Engineer: The target is a cysteine-rich CPCC domain-containing protein from Streptomyces: MTGPRHHPAPPPPPLPPLEELLPCPCCGHRTLGELWAYEICPVCYWEEDPFQLRHPTSGGGPNHGLSLIEAQANYRRIGAVTEEMRRYVRPPRDDEPVDPGFRPADPGRDPFEQGPAHDPMPGDLTTLYYWRPTYWRRHLAP

The starting antibody Fv, with its heavy (HC) and light (LC) chains each numbered sequentially, is: VH: QITLKESGPTLVKPTQTLTLTCTFSGFSLSDGRVRLSWIRQPPGKALEWLASISGYDIKLYNPSLKSRLTVTKDTSKNQVVLTMTNMDPVDTATYYCARIGSYGFVYWGQGTLVTVSS VL: DIQMTQSPSSLSTSVGDRVTITCRASQDIKSHLAWYQQKPGKAPKLLIYDATNLESGVASRFSGSGSGTDFTFTISSLQPEDVATYFCQQRLKGRFTFGQGTKLEIK

The predicted pose of the binder on its target:
């Protein structure tokens, strides 16, 4: 064993049913109705952006210079992506649980892409969720 | 300087397929985050969003029209193409190409009026 | 689908008057609302984003307020060049929807 993350992963969790919500990558709560529809999470105010999920240290995208990692830290500290947005968010509802295994992104642990994305998007967009065993890059070293 | 311009036929007969091209400059779809939309406006009526495409080739469609719409891009030509099948007189509208930014649709083409009549 | 309902559908008033246009969303859209001005034969022009913020270069007589489902657009003192149709638009979801518009005329 070479300490790489090439060990077989557990079986991927099933895709959520059509009526179940998808996780917001900022707060982890299942609040989004459709992946890649650029929805804004009602719990934390993060605007869903596939680019910032693939590149969680990047401030490029619809979140006004805020990276996903920064937004995750802000949510833990103040309950929203920014101080200004606290007045617009609400607590998660009972039907909006945190996605199993959700945790803040960690570039030292998670093998995020280096630099601009050149590869096409994966066929199953839920494989972008770095905290799930189905993460598309799960077999790579950080 | 960002510009967008719609081109295509101005008169279409019922049941025909409409093909419109948006040609743009000042930015590129090689940036996967860039999103372009097609929006139409029947005379005297509300704007109706039709479709969006990103540089990542992610496509969204208006659910009520999805079976009739196809949006594609040609990054090297700075073009986005809308195809709408089975045109009907109720589809008579000005068709706009627009770029969405963080705050809304700031950049619009001039629009092209498409009339659907026999 | 988030439906946007504007009121009134048309309005005729005098130069210098205060104009108020309302927009109601069918569900909570927080502050994700934009207001556009559209003159005949022209593409819409963004005036207000995130319900209350003026776009760069927009005159200060224009303002917006509200959050949640009820939003208001105001022209503090109507000018002749403000004759146009005004639209609200929700931006909470990437499947955008627009209000039906308010046609503003001068008596």

Analyst: All structures and binding effects here are predicted from modelled interfaces, not measured.

Engineer: The first step is LC Ser31Trp, in CDR-L1. The starting design has no reliable pose, so the serine's contacts are unknown. Does the swap push affinity up or down?

Analyst: Down, by prediction, so the start remains the parent sequence. The variant can't be placed reliably either, which leaves no contacts to explain the drop.

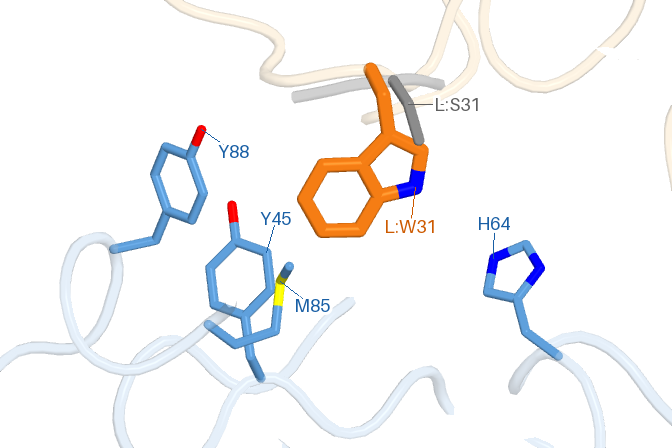
LC Ser31Trp near target Tyr45, His64, Met85 and Tyr88, with the old binder laid onto the new pose, the old side chain gray, the new one orange and target residues blue. Here and below, any dashes link polar atoms that lie close in one sampled model; the discussion ignores those that don't recur across predictions.

Engineer: Does LC Arg95Pro, in CDR-L3, compromise recognition of the target? The arginine's partners are also unknown.

Analyst: Yes, predicted recognition is compromised, and the arginine stays. The pose is still uncertain. Proline removes a charge and restricts the backbone, and either might matter.

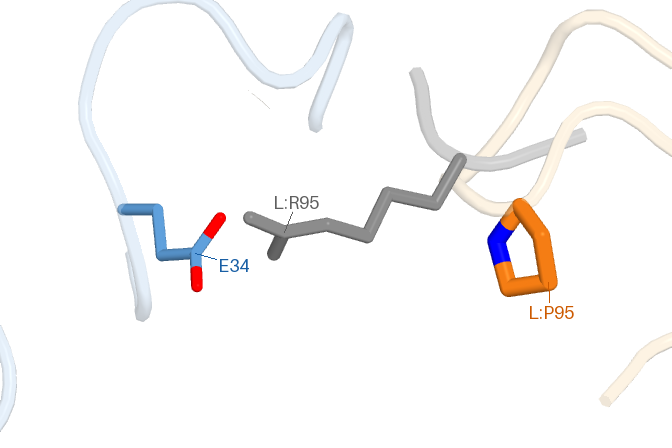
LC Arg95Pro, shown with target Glu34.

Engineer: HC Arg33, in CDR-H1, has no assignable contacts either. Were the binder to carry HC Arg33Glu, how would it fare against the parent sequence?

Analyst: Likely far better, and the swap is carried forward. The complex now has a credible pose, with HC Glu33 against target Phe51, Gly60 and Gly61. It forms no salt bridge, so the benefit may come from removing a long, positive side chain that fits this spot poorly.

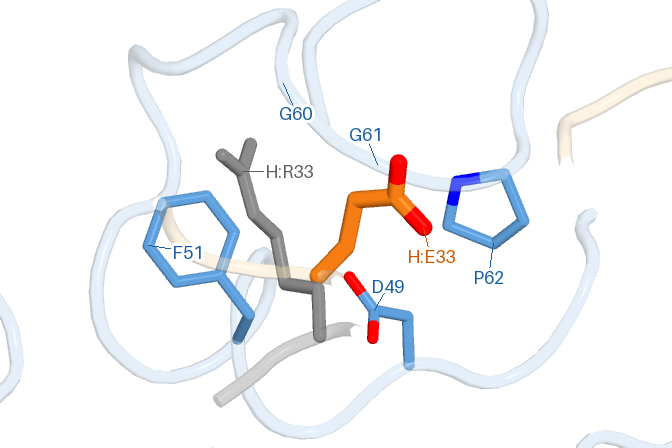
HC Arg33Glu, shown with target Asp49, Phe51, Gly60, Gly61 and Pro62.

Engineer: HC Ser102, in CDR-H3, hydrogen-bonds to the backbone of target Gly61 and His64 and rests against Pro62 and His64. Is binding gained or reduced with HC Ser102Leu?

Analyst: Reduced, in the model, so serine stays. Leucine still touches target Pro62 and His64, but the hydrogen bonds go. HC Ser30 also loses contact with target His118, and LC Ser31 loses its hydrogen bond to target Tyr45. The target's exposed backbone probably suits a small hydroxyl better than a larger hydrocarbon.

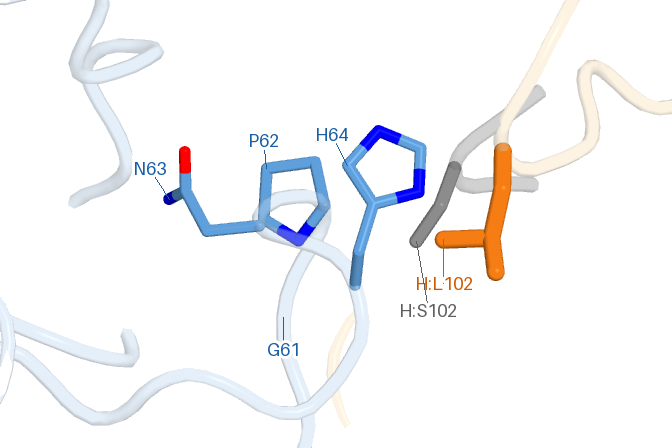
HC Ser102Leu, shown with target Gly61, Pro62, Asn63 and His64.

Engineer: HC Arg35, in CDR-H1, lies against target Tyr38 and forms a salt bridge with Glu47. If HC Arg35Ser were made, would binding suffer?

Analyst: Yes, predicted binding would suffer badly, so arginine is kept. The variant has no dependable pose. Serine is short and neutral, and presumably replaces neither the charge pair nor the contact with the ring.

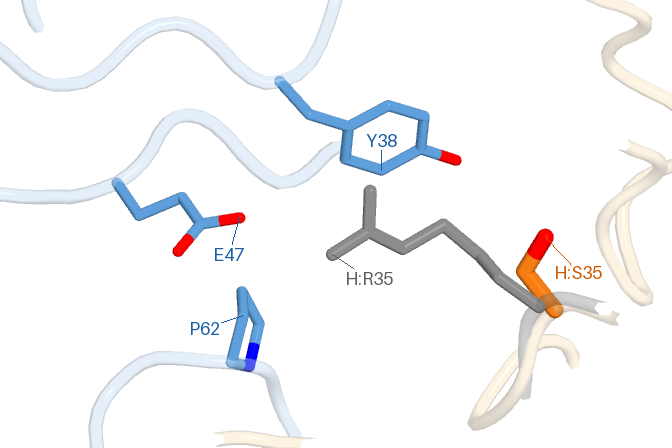
HC Arg35Ser laid onto the earlier design's pose, with target Tyr38, Glu47 and Pro62.

Engineer: This step pairs LC Ser31Pro with LC His32Asn in CDR-L1. Both old residues hydrogen-bond to target Tyr45. The serine also contacts target Tyr88, while the histidine sits against Ile40 and Tyr45. Do the swaps push affinity up or down?

Analyst: Up, by prediction, and both enter the parent sequence. Proline gives up the hydrogen bond but lies against target Tyr45 and Tyr88, and asparagine keeps the histidine's contacts. HC Glu33 loses touch with target Gly61. Proline's ring may suit the aromatic surface and steady the loop, but neither swap can be credited alone.

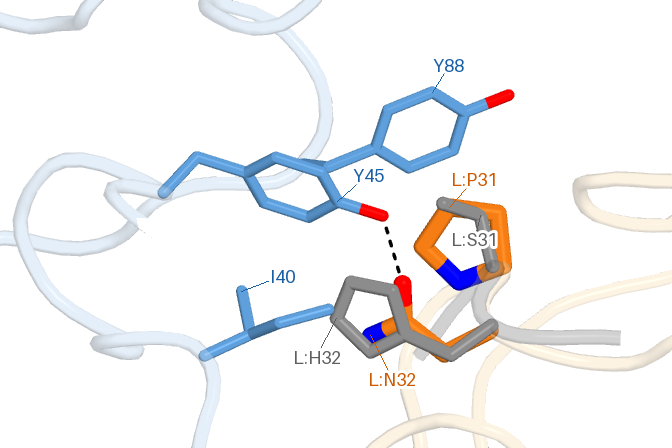
LC Ser31Pro and LC His32Asn, shown with target Ile40, Tyr45 and Tyr88.

Engineer: HC Leu60, in CDR-H2, touches target Ala37. Does HC Leu60Phe compromise recognition?

Analyst: Yes, modelled recognition is compromised, and leucine stays. Phenylalanine reaches target Trp36, Ala37 and Tyr38, and LC Ser67 now meets target Tyr88. However, the backbone hydrogen bond between LC Leu92 and target Ile40 disappears. The ring may shift the binder at a cost the added contacts don't repay.

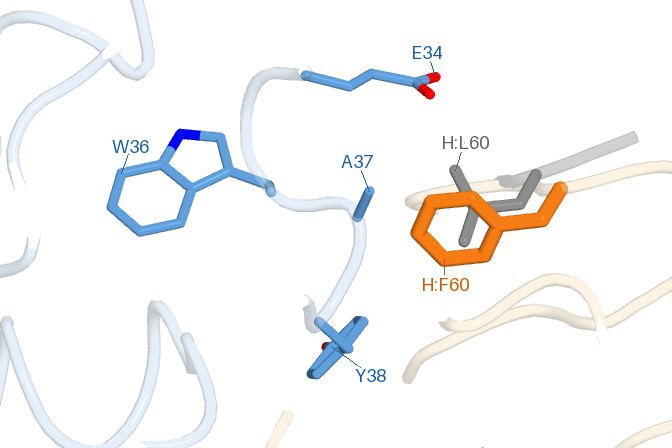
HC Leu60Phe, shown with target Glu34, Trp36, Ala37 and Tyr38.

Engineer: LC Lys30, in CDR-L1, only grazes target Tyr88. How would a binder carrying LC Lys30Tyr fare?

Analyst: Likely on par with the parent sequence, which keeps its lysine. Tyrosine makes fuller contact with target Tyr88, but extra packing there seems to add little.

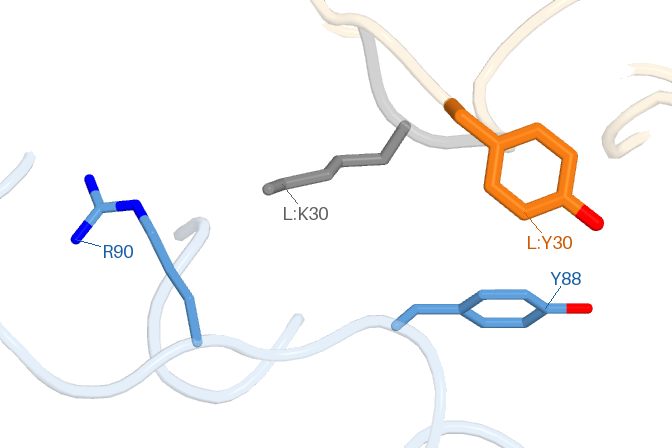
LC Lys30Tyr, shown with target Tyr88 and Arg90.

Engineer: LC Asn32 sits against target Ile40 and Tyr45 and hydrogen-bonds to that tyrosine. Is binding gained or reduced with LC Asn32Met?

Analyst: Neither; it's predicted to be about the same, so asparagine stays. Methionine keeps the packing without the hydrogen bond. LC Lys30 gains a hydrogen bond to the backbone of target Tyr88, while LC Leu92 loses its backbone bond to target Ile40. The changes may roughly cancel.

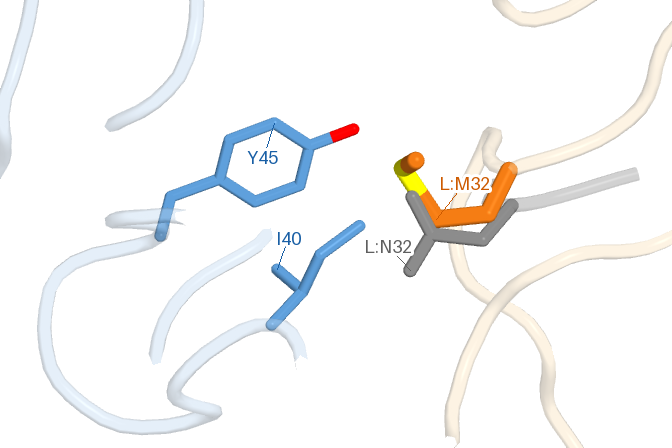
LC Asn32Met, shown with target Ile40 and Tyr45.

Engineer: Back at HC Leu60, which touches target Ala37, would binding suffer if HC Leu60Tyr were made?

Analyst: Yes, it is expected to suffer, and the swap is dropped. Tyrosine contacts target Tyr38 instead of Ala37. LC Lys30 picks up target Tyr45, but LC Lys93 loses target Glu39. As with phenylalanine, a ring here seems to disturb how the light chain sits.

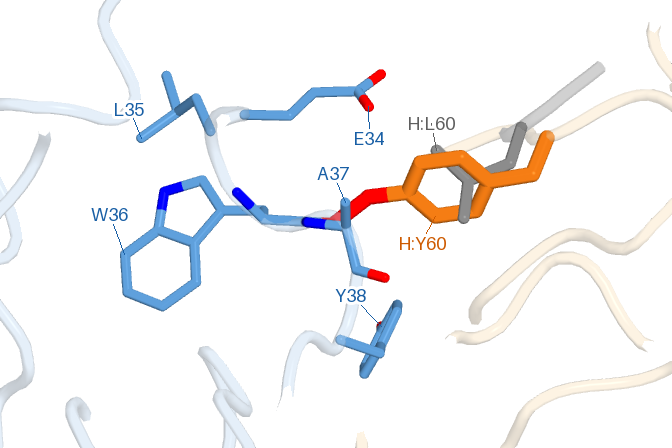
HC Leu60Tyr, shown with target Glu34 through Tyr38.

Engineer: HC Ser54, in CDR-H2, just brushes target Tyr38. In your view, does HC Ser54Trp move affinity up or down?

Analyst: Down, in the prediction, so serine is retained. Tryptophan settles against target Tyr38, while HC Arg35 leaves that ring and touches target Pro62. LC Asn32 also stops packing against target Tyr45. The bulky indole probably displaces a more useful contact than it supplies.

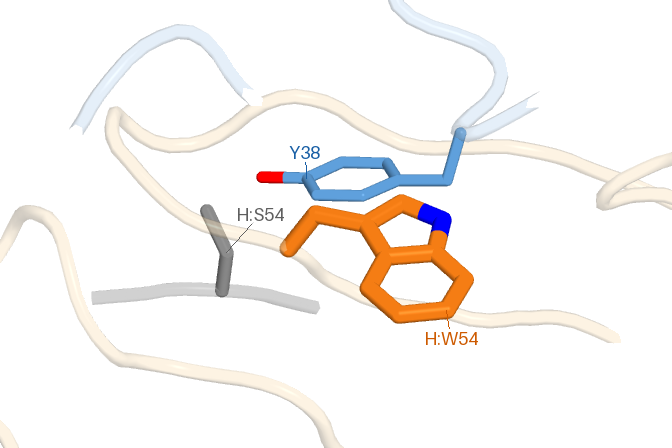
HC Ser54Trp, shown with target Tyr38.

Engineer: LC Lys93, in CDR-L3, rests against target Glu39. Does LC Lys93Asp compromise recognition?

Analyst: No, predicted recognition improves, and aspartate joins the parent sequence. It still touches target Glu39, and putting two acids together doesn't explain a gain. Elsewhere, HC Ser102 adds hydrogen bonding with target His64, and LC Lys30 packs against target Tyr45 as LC Asn32 ceases to. The benefit may be indirect, through a small resettling of the interface.

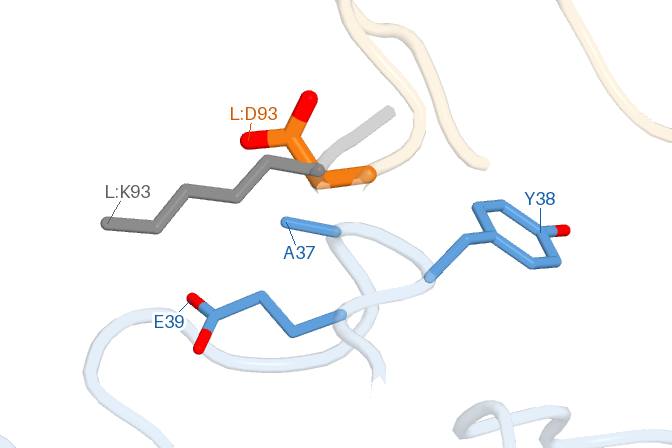
LC Lys93Asp, shown with target Ala37, Tyr38 and Glu39.

Engineer: HC Leu60 now contacts both target Ala37 and Tyr38. Were the binder to carry HC Leu60Trp, how would it fare?

Analyst: Likely far worse than the parent sequence, so leucine remains. Tryptophan keeps only target Tyr38, and LC Asp93 loses target Glu39. All three aromatics do worse here, the largest by a wide margin, which suggests limited room.

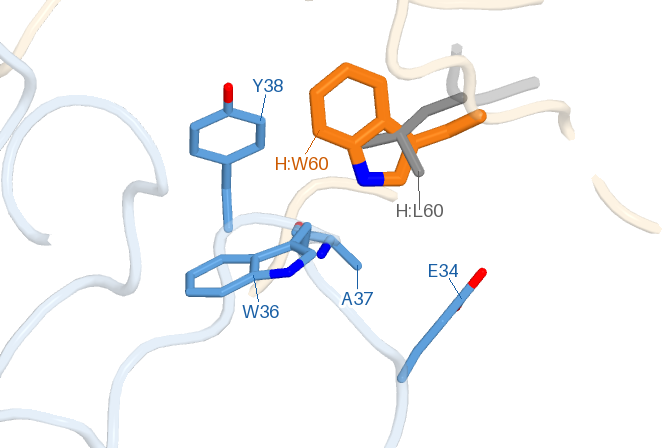
HC Leu60Trp, shown with target Glu34, Trp36, Ala37 and Tyr38.

Engineer: HC Tyr56, in CDR-H2, nestles against target Pro50, Phe51, Arg54 and Met121. Is binding gained or reduced with HC Tyr56Val?

Analyst: Reduced, as computed, and tyrosine stays. Valine reaches only target Met121. HC Ile58 gains contact with target Tyr38 and Met121, but that apparently can't replace the broad surface of the ring.

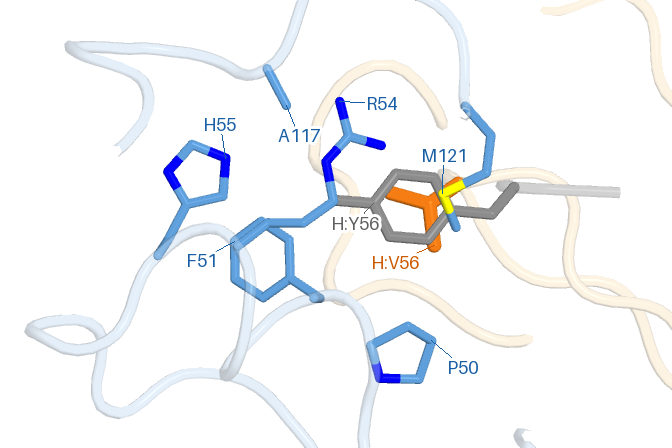
HC Tyr56Val, shown with target Pro50, Phe51, Arg54 and Met121.

Engineer: HC Glu33 touches target Phe51 and Gly60, and HC Arg35 still meets target Tyr38 and pairs with Glu47. If HC Glu33Arg and HC Arg35Lys were made together, would binding suffer?

Analyst: Yes, severely in the prediction, and neither is kept. The pose becomes uncertain again. Arginine at HC position 33 already compares poorly with glutamate, so it could account for the drop. Lysine's shorter reach may contribute, but this step doesn't isolate it.

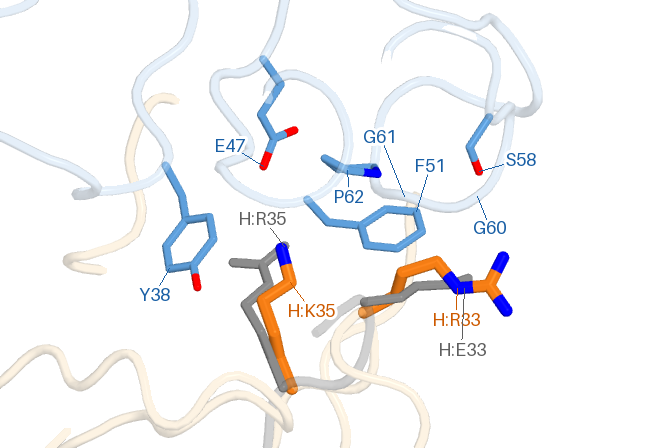
HC Glu33Arg and HC Arg35Lys, shown with target Tyr38, Glu47, Phe51 and Gly60.

Engineer: Take HC Glu33Tyr with LC Arg91Ile. The glutamate contacts target Phe51 and Gly60, while the arginine, in CDR-L3, skims target Ile40 and Glu47. Does the pair push affinity up or down?

Analyst: Down, by prediction, so the parent sequence stands. Tyrosine covers target Phe51, Gly60 and Gly61, and isoleucine only skims Ile40. HC Tyr56 gains a hydrogen bond to target His55, but HC Ser102 loses its contact with target Pro62 and hydrogen bonds with His64. That loosening of CDR-H3 may be the cost, and either swap could cause it.

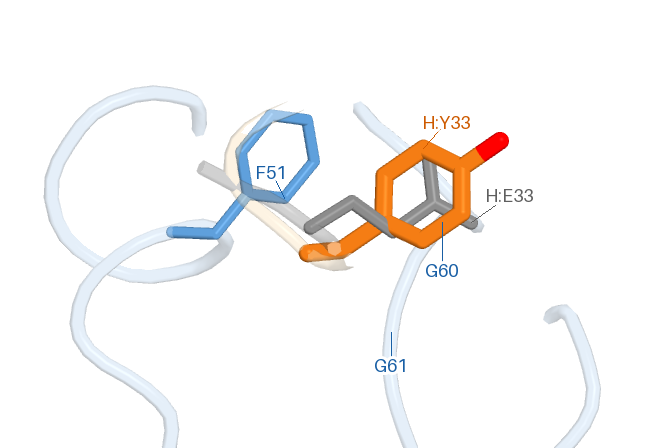
HC Glu33Tyr, shown with target Phe51, Gly60 and Gly61.

Engineer: Which design is best overall?

Analyst: The one carrying HC Arg33Glu, LC Ser31Pro, LC His32Asn and LC Lys93Asp. Its interface is modelled with confidence, and it is predicted to bind far better than the start: VH: QITLKESGPTLVKPTQTLTLTCTFSGFSLSDGEVRLSWIRQPPGKALEWLASISGYDIKLYNPSLKSRLTVTKDTSKNQVVLTMTNMDPVDTATYYCARIGSYGFVYWGQGTLVTVSS VL: DIQMTQSPSSLSTSVGDRVTITCRASQDIKPNLAWYQQKPGKAPKLLIYDATNLESGVASRFSGSGSGTDFTFTISSLQPEDVATYFCQQRLDGRFTFGQGTKLEIK

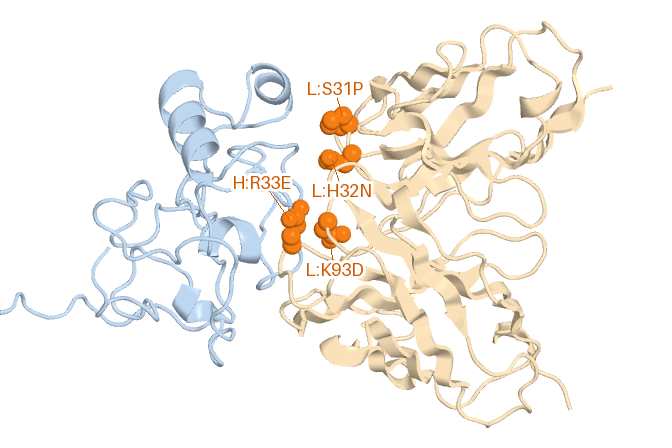
The whole final complex, with the target pale blue, the binder pale orange and the side chains that differ from the start as orange spheres.

Engineer: What does this target want from a binder?

Analyst: On the heavy chain, the predictions favor the long, positive Arg35 to pair with target Glu47, the aromatic Tyr56 against the patch around target Pro50 and Phe51, and the small, polar Ser102 to bond with the backbone of target Gly61 and His64. They strongly prefer glutamate to arginine at HC position 33, and want a modest aliphatic side chain like HC Leu60 beside target Ala37 and Tyr38.

On the light chain, they favor Pro31 with Asn32 at the surface formed by target Tyr45 and Tyr88, aspartate over lysine at position 93, and Arg95, which forms a salt bridge with target Glu34 in the final model. LC positions 30 and 32 tolerate tyrosine and methionine respectively, without gain.

They argue against aromatics at HC position 60, tryptophan at HC position 54 or LC position 31, and proline at LC position 95. In these models, added bulk often wins a local contact while costing another elsewhere, so each swap needs judging across both chains.